# A helical minibinder for an archaeal DUF4326 protein

Our target was an archaeal protein containing a DUF4326 domain, and our binder was a helical miniprotein of 68 residues.

Target sequence: MSSVVDVHKKDGKTPHFDIYIGRQVRFVDWTWDSKWGNYFYQHLDLYEAHIRGSFKWNDLELLKGKVLGCWCITTDKIEPLKCHGQILMKLVREKFK

Starting binder: SPEEAAEEAAFARELAPHTIQELQDMIVTISNVMRANAADRSPKMRSKMRSYRRLDRVARRQLRLKQQ

Here is the predicted structure of the unmutated complex.
């Protein structure tokens, strides 16, 4: 089962995650980069359509059982929709029933 | 409006590092979703359609710039 965690530091520490799913962020000496970033912003319907209709659909297997890191929420629930990470969890569950 | 221009500028900054293929995929996605919802005339969908058109316009501009 995949889950989503908030990557903001807590007590000076970055929480554990396996795969970063946010938009690209550059830091002074390192970069978080991800093909899973939401460049459709509030339009989660566009984000879902994009995953379903692109080569990223084939890559959903890579997310199975992983802790997904993004900036928005911490959850293992797929509703209510607030974050594209919930879309990814929904699609993984659908594809790999 | 100034708010719409700011939104478009933000979209352009975020899309600039995307590859030609990534931009093409986004454009196809937006087109397909707009087509699928063309019959929905509700105010909520009309508002979404305006926002989709803005994103489409910016993505197509970025694609043109990369193809020069």
């Amino acid at each position: 089962m995949s889950s989503v965690v908030d990557v903001h530091k807590k007590d000076g520490k970055t929480p554990h995650f396996d795969i970063y799913i946010g938009r690209q962020v550059r830091f002074v000496d390192w970069t978080w980069d991800s093909k899973w970033g939401n460049y459709f912003y509030q339009h989660l319907d566009l984000y879902e359509a994009h995953i379903r209709g692109s080569f990223k659909w084939n890559d959903l297997e890579l997310l199975k059982g992983k802790v997904l890191g993004c900036w928005c929420i911490t959850t293992d629930k797929i509703e209510p929709l607030k974050c594209h990470g919930q879309i990814l969890m929904k699609l993984v569950r659908e594809k790999f029933k | 409006s100034p708010e719409e221009a700011a939104e478009e500028a933000a979209f352009a900054r975020e899309l600039a590092p995307h590859t030609i293929q990534e931009l093409q995929d986004m454009i196809v996605t937006i087109s397909n979703v707009m087509r699928a919802n063309a019959a929905d005339r509700s105010p909520k969908m009309r508002s979404k359609m305006r926002s989709y058109r803005r994103l489409d316009r910016v993505a197509r501009r970025q694609l043109r710039l990369k193809q020069q």

The site on the target combined loop residues R23, N38, Y39, F40, Y41 and H43 with helical residues D45, L46, A49 and H50. Every structure and outcome you will meet here came from computation, with nothing measured at the bench. Each design was built on the running best and compared with it.

## T29S

We began on binder helix 2, where T29 rested against target F40, L46, A49 and H50. With T29S, the predicted hold on the target loosened. Serine reached only H50, although binder I30 picked up F40. Threonine's methyl group probably helped fill the space between those target side chains. We kept the starting design.

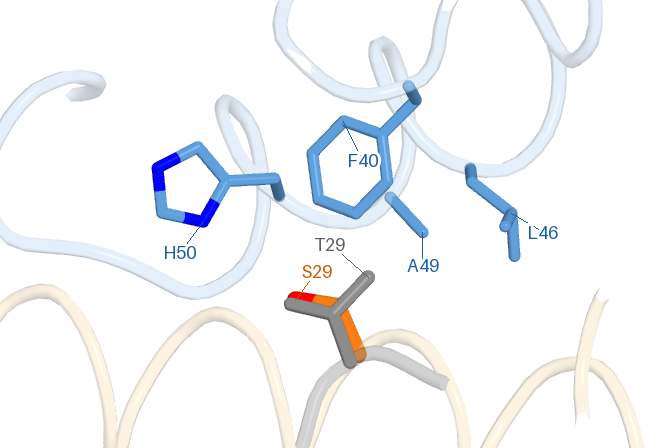
T29S beside target F40, L46, A49 and H50, with the old side chain in gray, the new one in orange and target residues in blue. In every panel, a dashed line is a polar contact in that particular model; the discussion ignores those that don't recur across predictions.

## E14V and M26W

E14, on binder helix 1, formed a salt bridge with target R23 and lay against Y39 and Y41; M26, on helix 2, met target Y39 and F40. Once E14V and M26W were made, the modelled interaction was undermined. Both new residues kept their aromatic partners, but the salt bridge went, and binder L55 lost target F40. Either the missing charge or the added bulk could have been responsible.

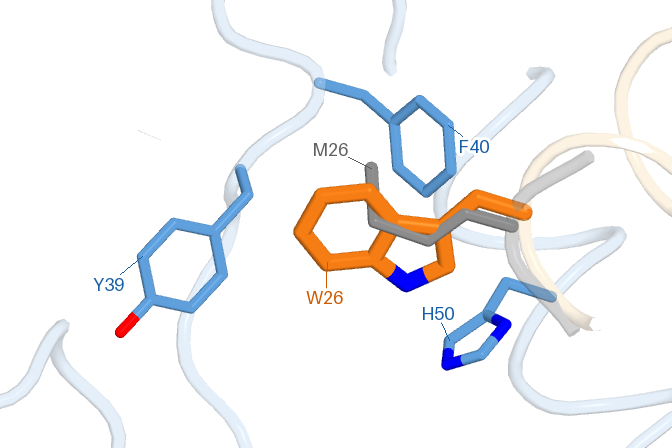
M26W with target Y39, F40 and H50.

## M26L

Next, leucine replaced the methionine lying against target Y39 and F40. Predicted binding, given M26L, stayed about level. Leucine touched only F40, and the binder shifted: its H18 gained a hydrogen bond to the target Y39 backbone, while the salt bridge to R23 disappeared. Gains and losses seemed to cancel, and we retained methionine.

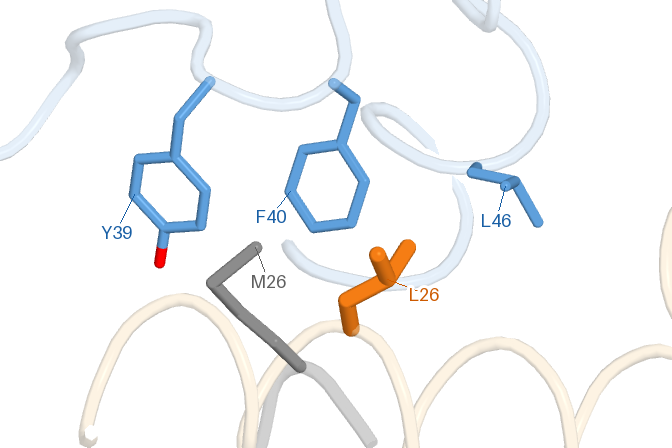
M26L with target Y39, F40 and L46.

## Y52T and L55Y

On binder helix 3, Y52 leaned on target H43 and L46 and hydrogen-bonded to D45, while L55 touched target F40. The Y52T and L55Y variant was expected to bind far more weakly than the running best. No reliable bound arrangement emerged. Threonine may have been too short, or tyrosine too large, but we could not separate the two.

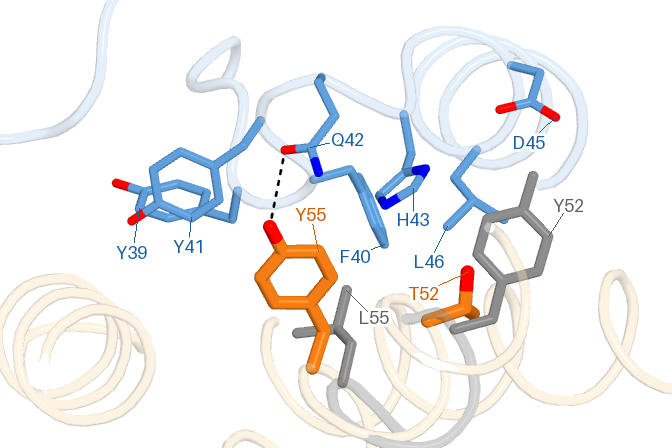
Y52T and L55Y with target Y39, F40, Y41, Q42, H43, D45 and L46.

## M26W

Here tryptophan alone replaced binder M26, the neighbor of target Y39 and F40. In this mutant, computed target binding was diminished. The indole kept both partners and added H50, yet binder T29 and L55 lost target F40 while I30 gained it. The large ring probably crowded its neighbors, so reaching more of the target brought no benefit.

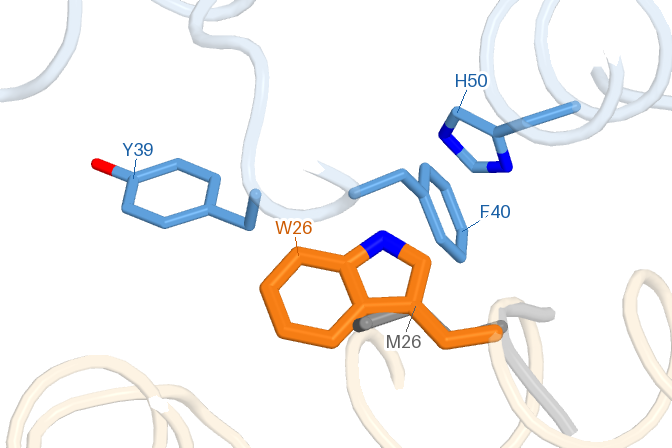
M26W with target Y39, F40 and H50.

## E7D and E14S

On binder helix 1, E7 only grazed target Q42, whereas E14 engaged R23, Y39 and Y41. Engineered into the running best, E7D and E14S roughly preserved predicted binding. D7 found no lasting partner, and S14 traded the glutamate's contacts for a hydrogen bond to target Y41. That suggested the salt bridge was dispensable, as exposed ones often are. Neither replacement was kept.

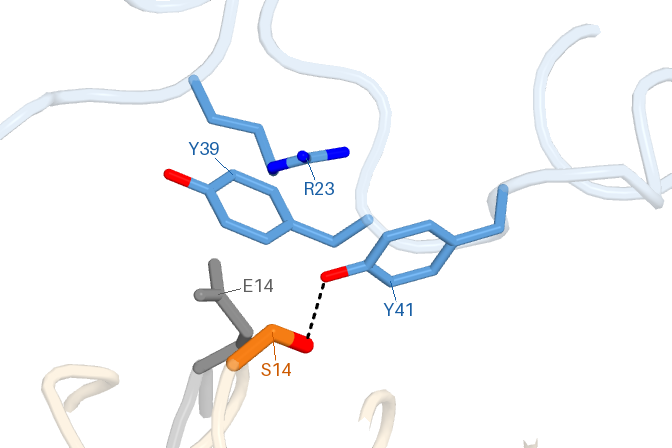
E14S with target R23, Y39 and Y41.

## D25N

D25, on binder helix 2, brushed target H50 and S54. With D25N, the modelled hold on the target loosened. Asparagine actually sat more firmly against H50, so the contacts did not explain the result. Perhaps the negative charge was useful near that histidine; the aspartate stayed.

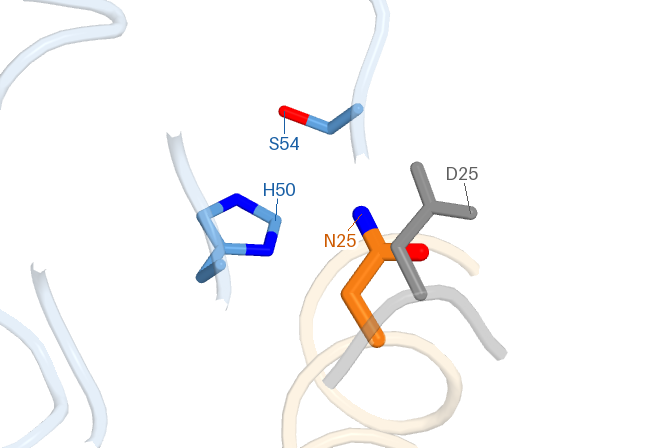
D25N with target H50 and S54.

## E22Q

E22, also on binder helix 2, had no consistent partner on the target. Once E22Q was made, the predicted interaction was strengthened. Glutamine settled against target Y39 and the binder shifted, letting its H18 hydrogen-bond to the Y39 backbone and touch Y41. Meanwhile, binder F11 lost Y41, L55 lost F40, and the E14 salt bridge broke. A neutral amide was probably easier than a carboxylate to tuck beside an aromatic ring. This became the running best.

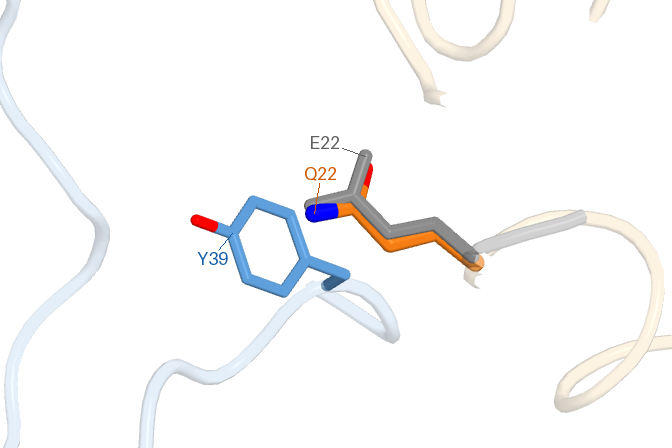
E22Q with target Y39, the old binder superimposed on the new pose.

## M26Q and I30S

In that design, binder M26 covered target F40, and I30, a helical turn away, met target L46. Computed binding, given M26Q and I30S, dropped steeply. The variant had no trustworthy placement on the target. Making both residues polar probably deprived this hydrophobic patch of its cover, though neither could be blamed individually.

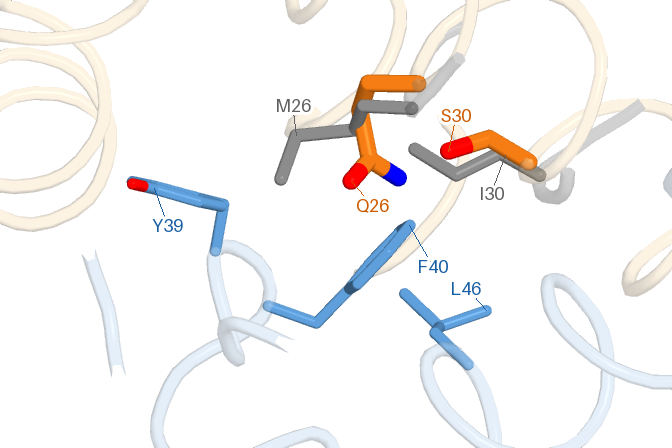
M26Q and I30S with target Y39, F40 and L46, the variant superimposed on the earlier design's pose.

## E14Y and Y52H

Binder E14 now touched target Y41 and shared a backbone hydrogen bond with it, while Y52 still engaged target H43, D45 and L46. The E14Y and Y52H variant was expected to bind more strongly than the running best. Y14 lay against both Y39 and Y41 and hydrogen-bonded to the Y41 backbone, while H52 kept all of the old tyrosine's partners. Binder F11 regained Y41 as H18 let it go. An aromatic ring plausibly suited this tyrosine-rich loop, but the credit belonged to the pair, and we carried both forward.

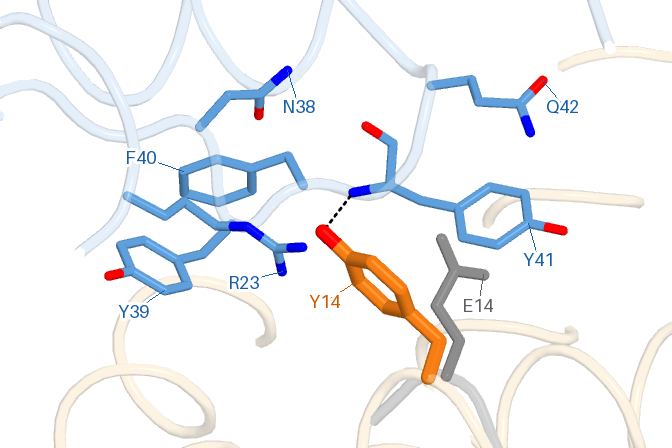
E14Y with target R23, N38, Y39, F40, Y41 and Q42.

## F11L and M26V

Binder F11 rested on target Y41, and M26 on target F40. In the mutant with F11L and M26V, predicted target binding was enhanced. Each smaller residue kept its partner, and the gains appeared elsewhere: binder Y14 reached target R23, H52 hydrogen-bonded to H43, and L55 also met H43. Together, the compact side chains may have let the helices seat more closely. Both joined the running best.

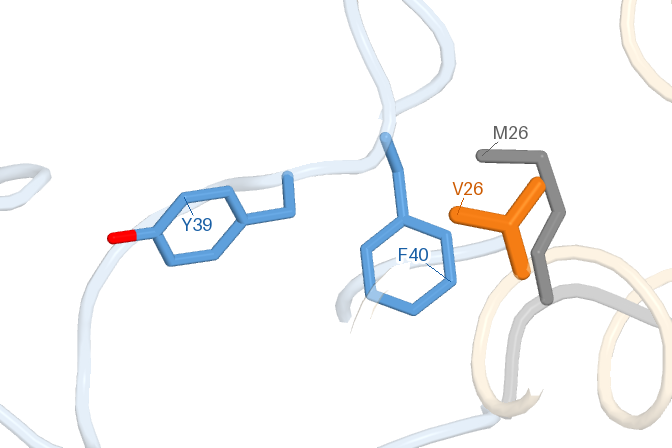
M26V with target Y39 and F40.

## Q22L and I30F

By now, binder Q22 both touched and hydrogen-bonded to target Y39, and I30 lay against target L46. Engineered into the running best, Q22L and I30F loosened modelled binding. Leucine stayed beside Y39 without the hydrogen bond, phenylalanine only skimmed L46, and binder Y14 lost its bond to the Y41 backbone. The missing polar links offered a likely explanation, and we set the pair aside.

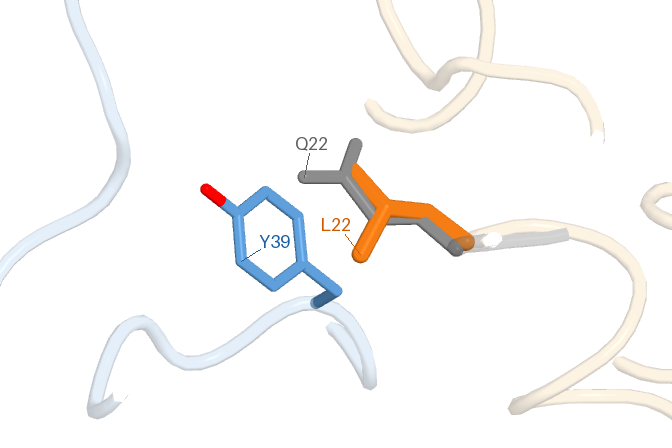
Q22L with target Y39.

## E7I and V33F

Binder E7 made a glancing contact with target Y41, while V33, on helix 2, sat against target L46. With E7I and V33F, the predicted hold loosened. I7 had no stable contact, and F33 still met only L46. The ring may have added bulk with nothing to fill, but the contacts did not settle the cause.

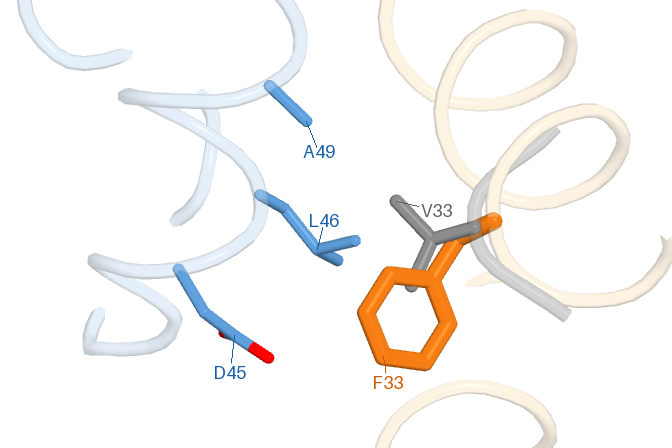
V33F with target D45, L46 and A49.

## Q22L

We returned to binder Q22, hydrogen-bonded to target Y39, and changed it alone. Once Q22L was made, the computed interaction was severely undermined. Leucine still touched Y39 but could not hydrogen-bond. Since glutamate had also fared less well here, this position seemed to need a side chain both polar and uncharged. The contacts did not show why the loss was milder alongside I30F.

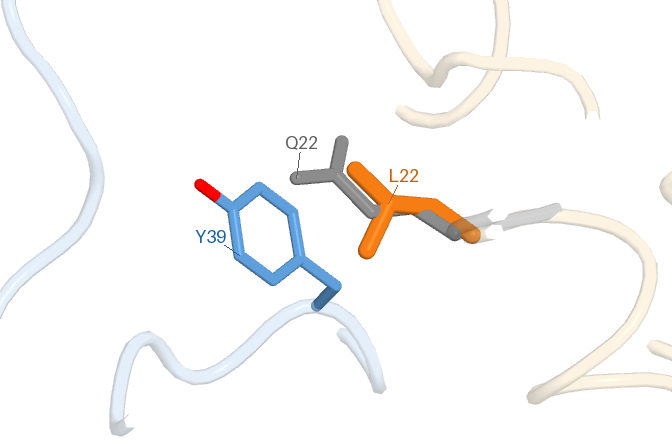
Q22L with target Y39.

## T29V and K48A

Binder T29 still nestled among target F40, L46, A49 and H50, and K48, on helix 3, just reached target D45. Predicted binding, given T29V and K48A, dropped sharply. The binder adopted a different pose, with V29 against target H43 and L46, and A48 against Y39. Valine has threonine's shape without its hydroxyl, so that group may have mattered, as may the lysine's charge near D45. We kept both original residues.

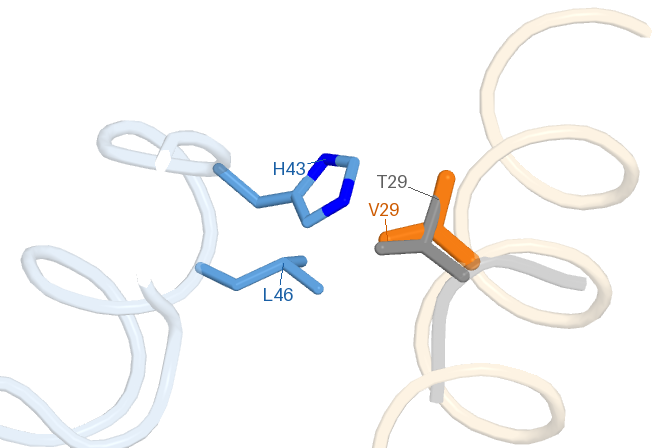
T29V with target H43 and L46, the old binder superimposed on the new pose.

## Y14N and L55A

Binder Y14 spread across target R23, Y39 and Y41 and hydrogen-bonded to the backbones of N38 and Y41; L55 touched target H43. The Y14N and L55A variant was expected to bind much more weakly than the running best. N14 held only Y41, and A55 had no persistent contact. Binder H18 gained Y41, but L11 lost it, and H52 lost its hydrogen bond to H43. Shrinking both residues probably removed support from both sides of the interface, and neither replacement was kept.

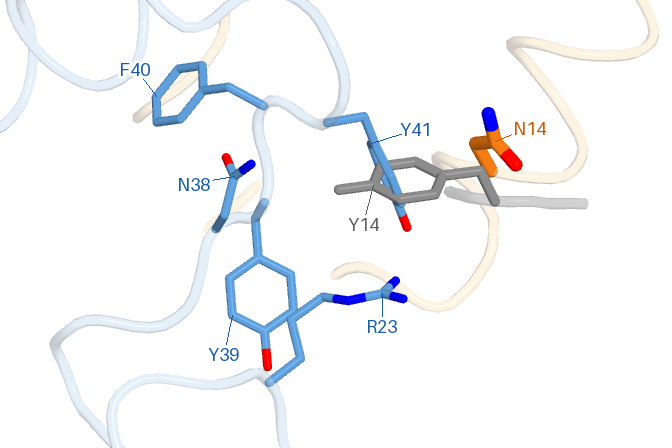
Y14N with target R23, N38, Y39, F40 and Y41.

## The overall best design

The best design carried F11L, E14Y, E22Q, M26V and Y52H. It was predicted to bind far better than the starting binder, with a confidently modelled interface.

Final binder: SPEEAAEEAALARYLAPHTIQQLQDVIVTISNVMRANAADRSPKMRSKMRSHRRLDRVARRQLRLKQQ

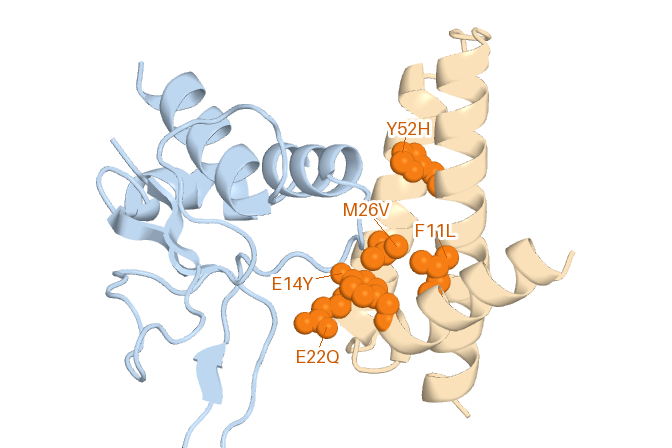
The final complex, with the target in pale blue, the binder in pale orange and side chains that differ from the start as orange spheres.

## What this target wants

So what should you take away? Along the target's aromatic loop, the predictions favored a tyrosine at binder position 14 and a neutral amide at 22, supported by L11 against target Y41 and H18 bonded to the Y39 backbone. The salt bridge to target R23 appeared optional.

Over target F40 and L46, they favored modest hydrophobic side chains at binder positions 26, 30 and 33, with threonine at 29 and aspartate at 25 beside target H50. On helix 3, they favored a hydrogen-bonding ring at 52, facing target H43 and D45, with leucine at 55. Several of these preferences rested on paired replacements and were correspondingly less certain.

The predictions argued against tryptophan at binder position 26, leucine at 22, serine at 29, asparagine at 25, and making 26 and 30 polar together. Overall, they favored a snug hydrophobic center bordered by well-placed hydrogen bonds.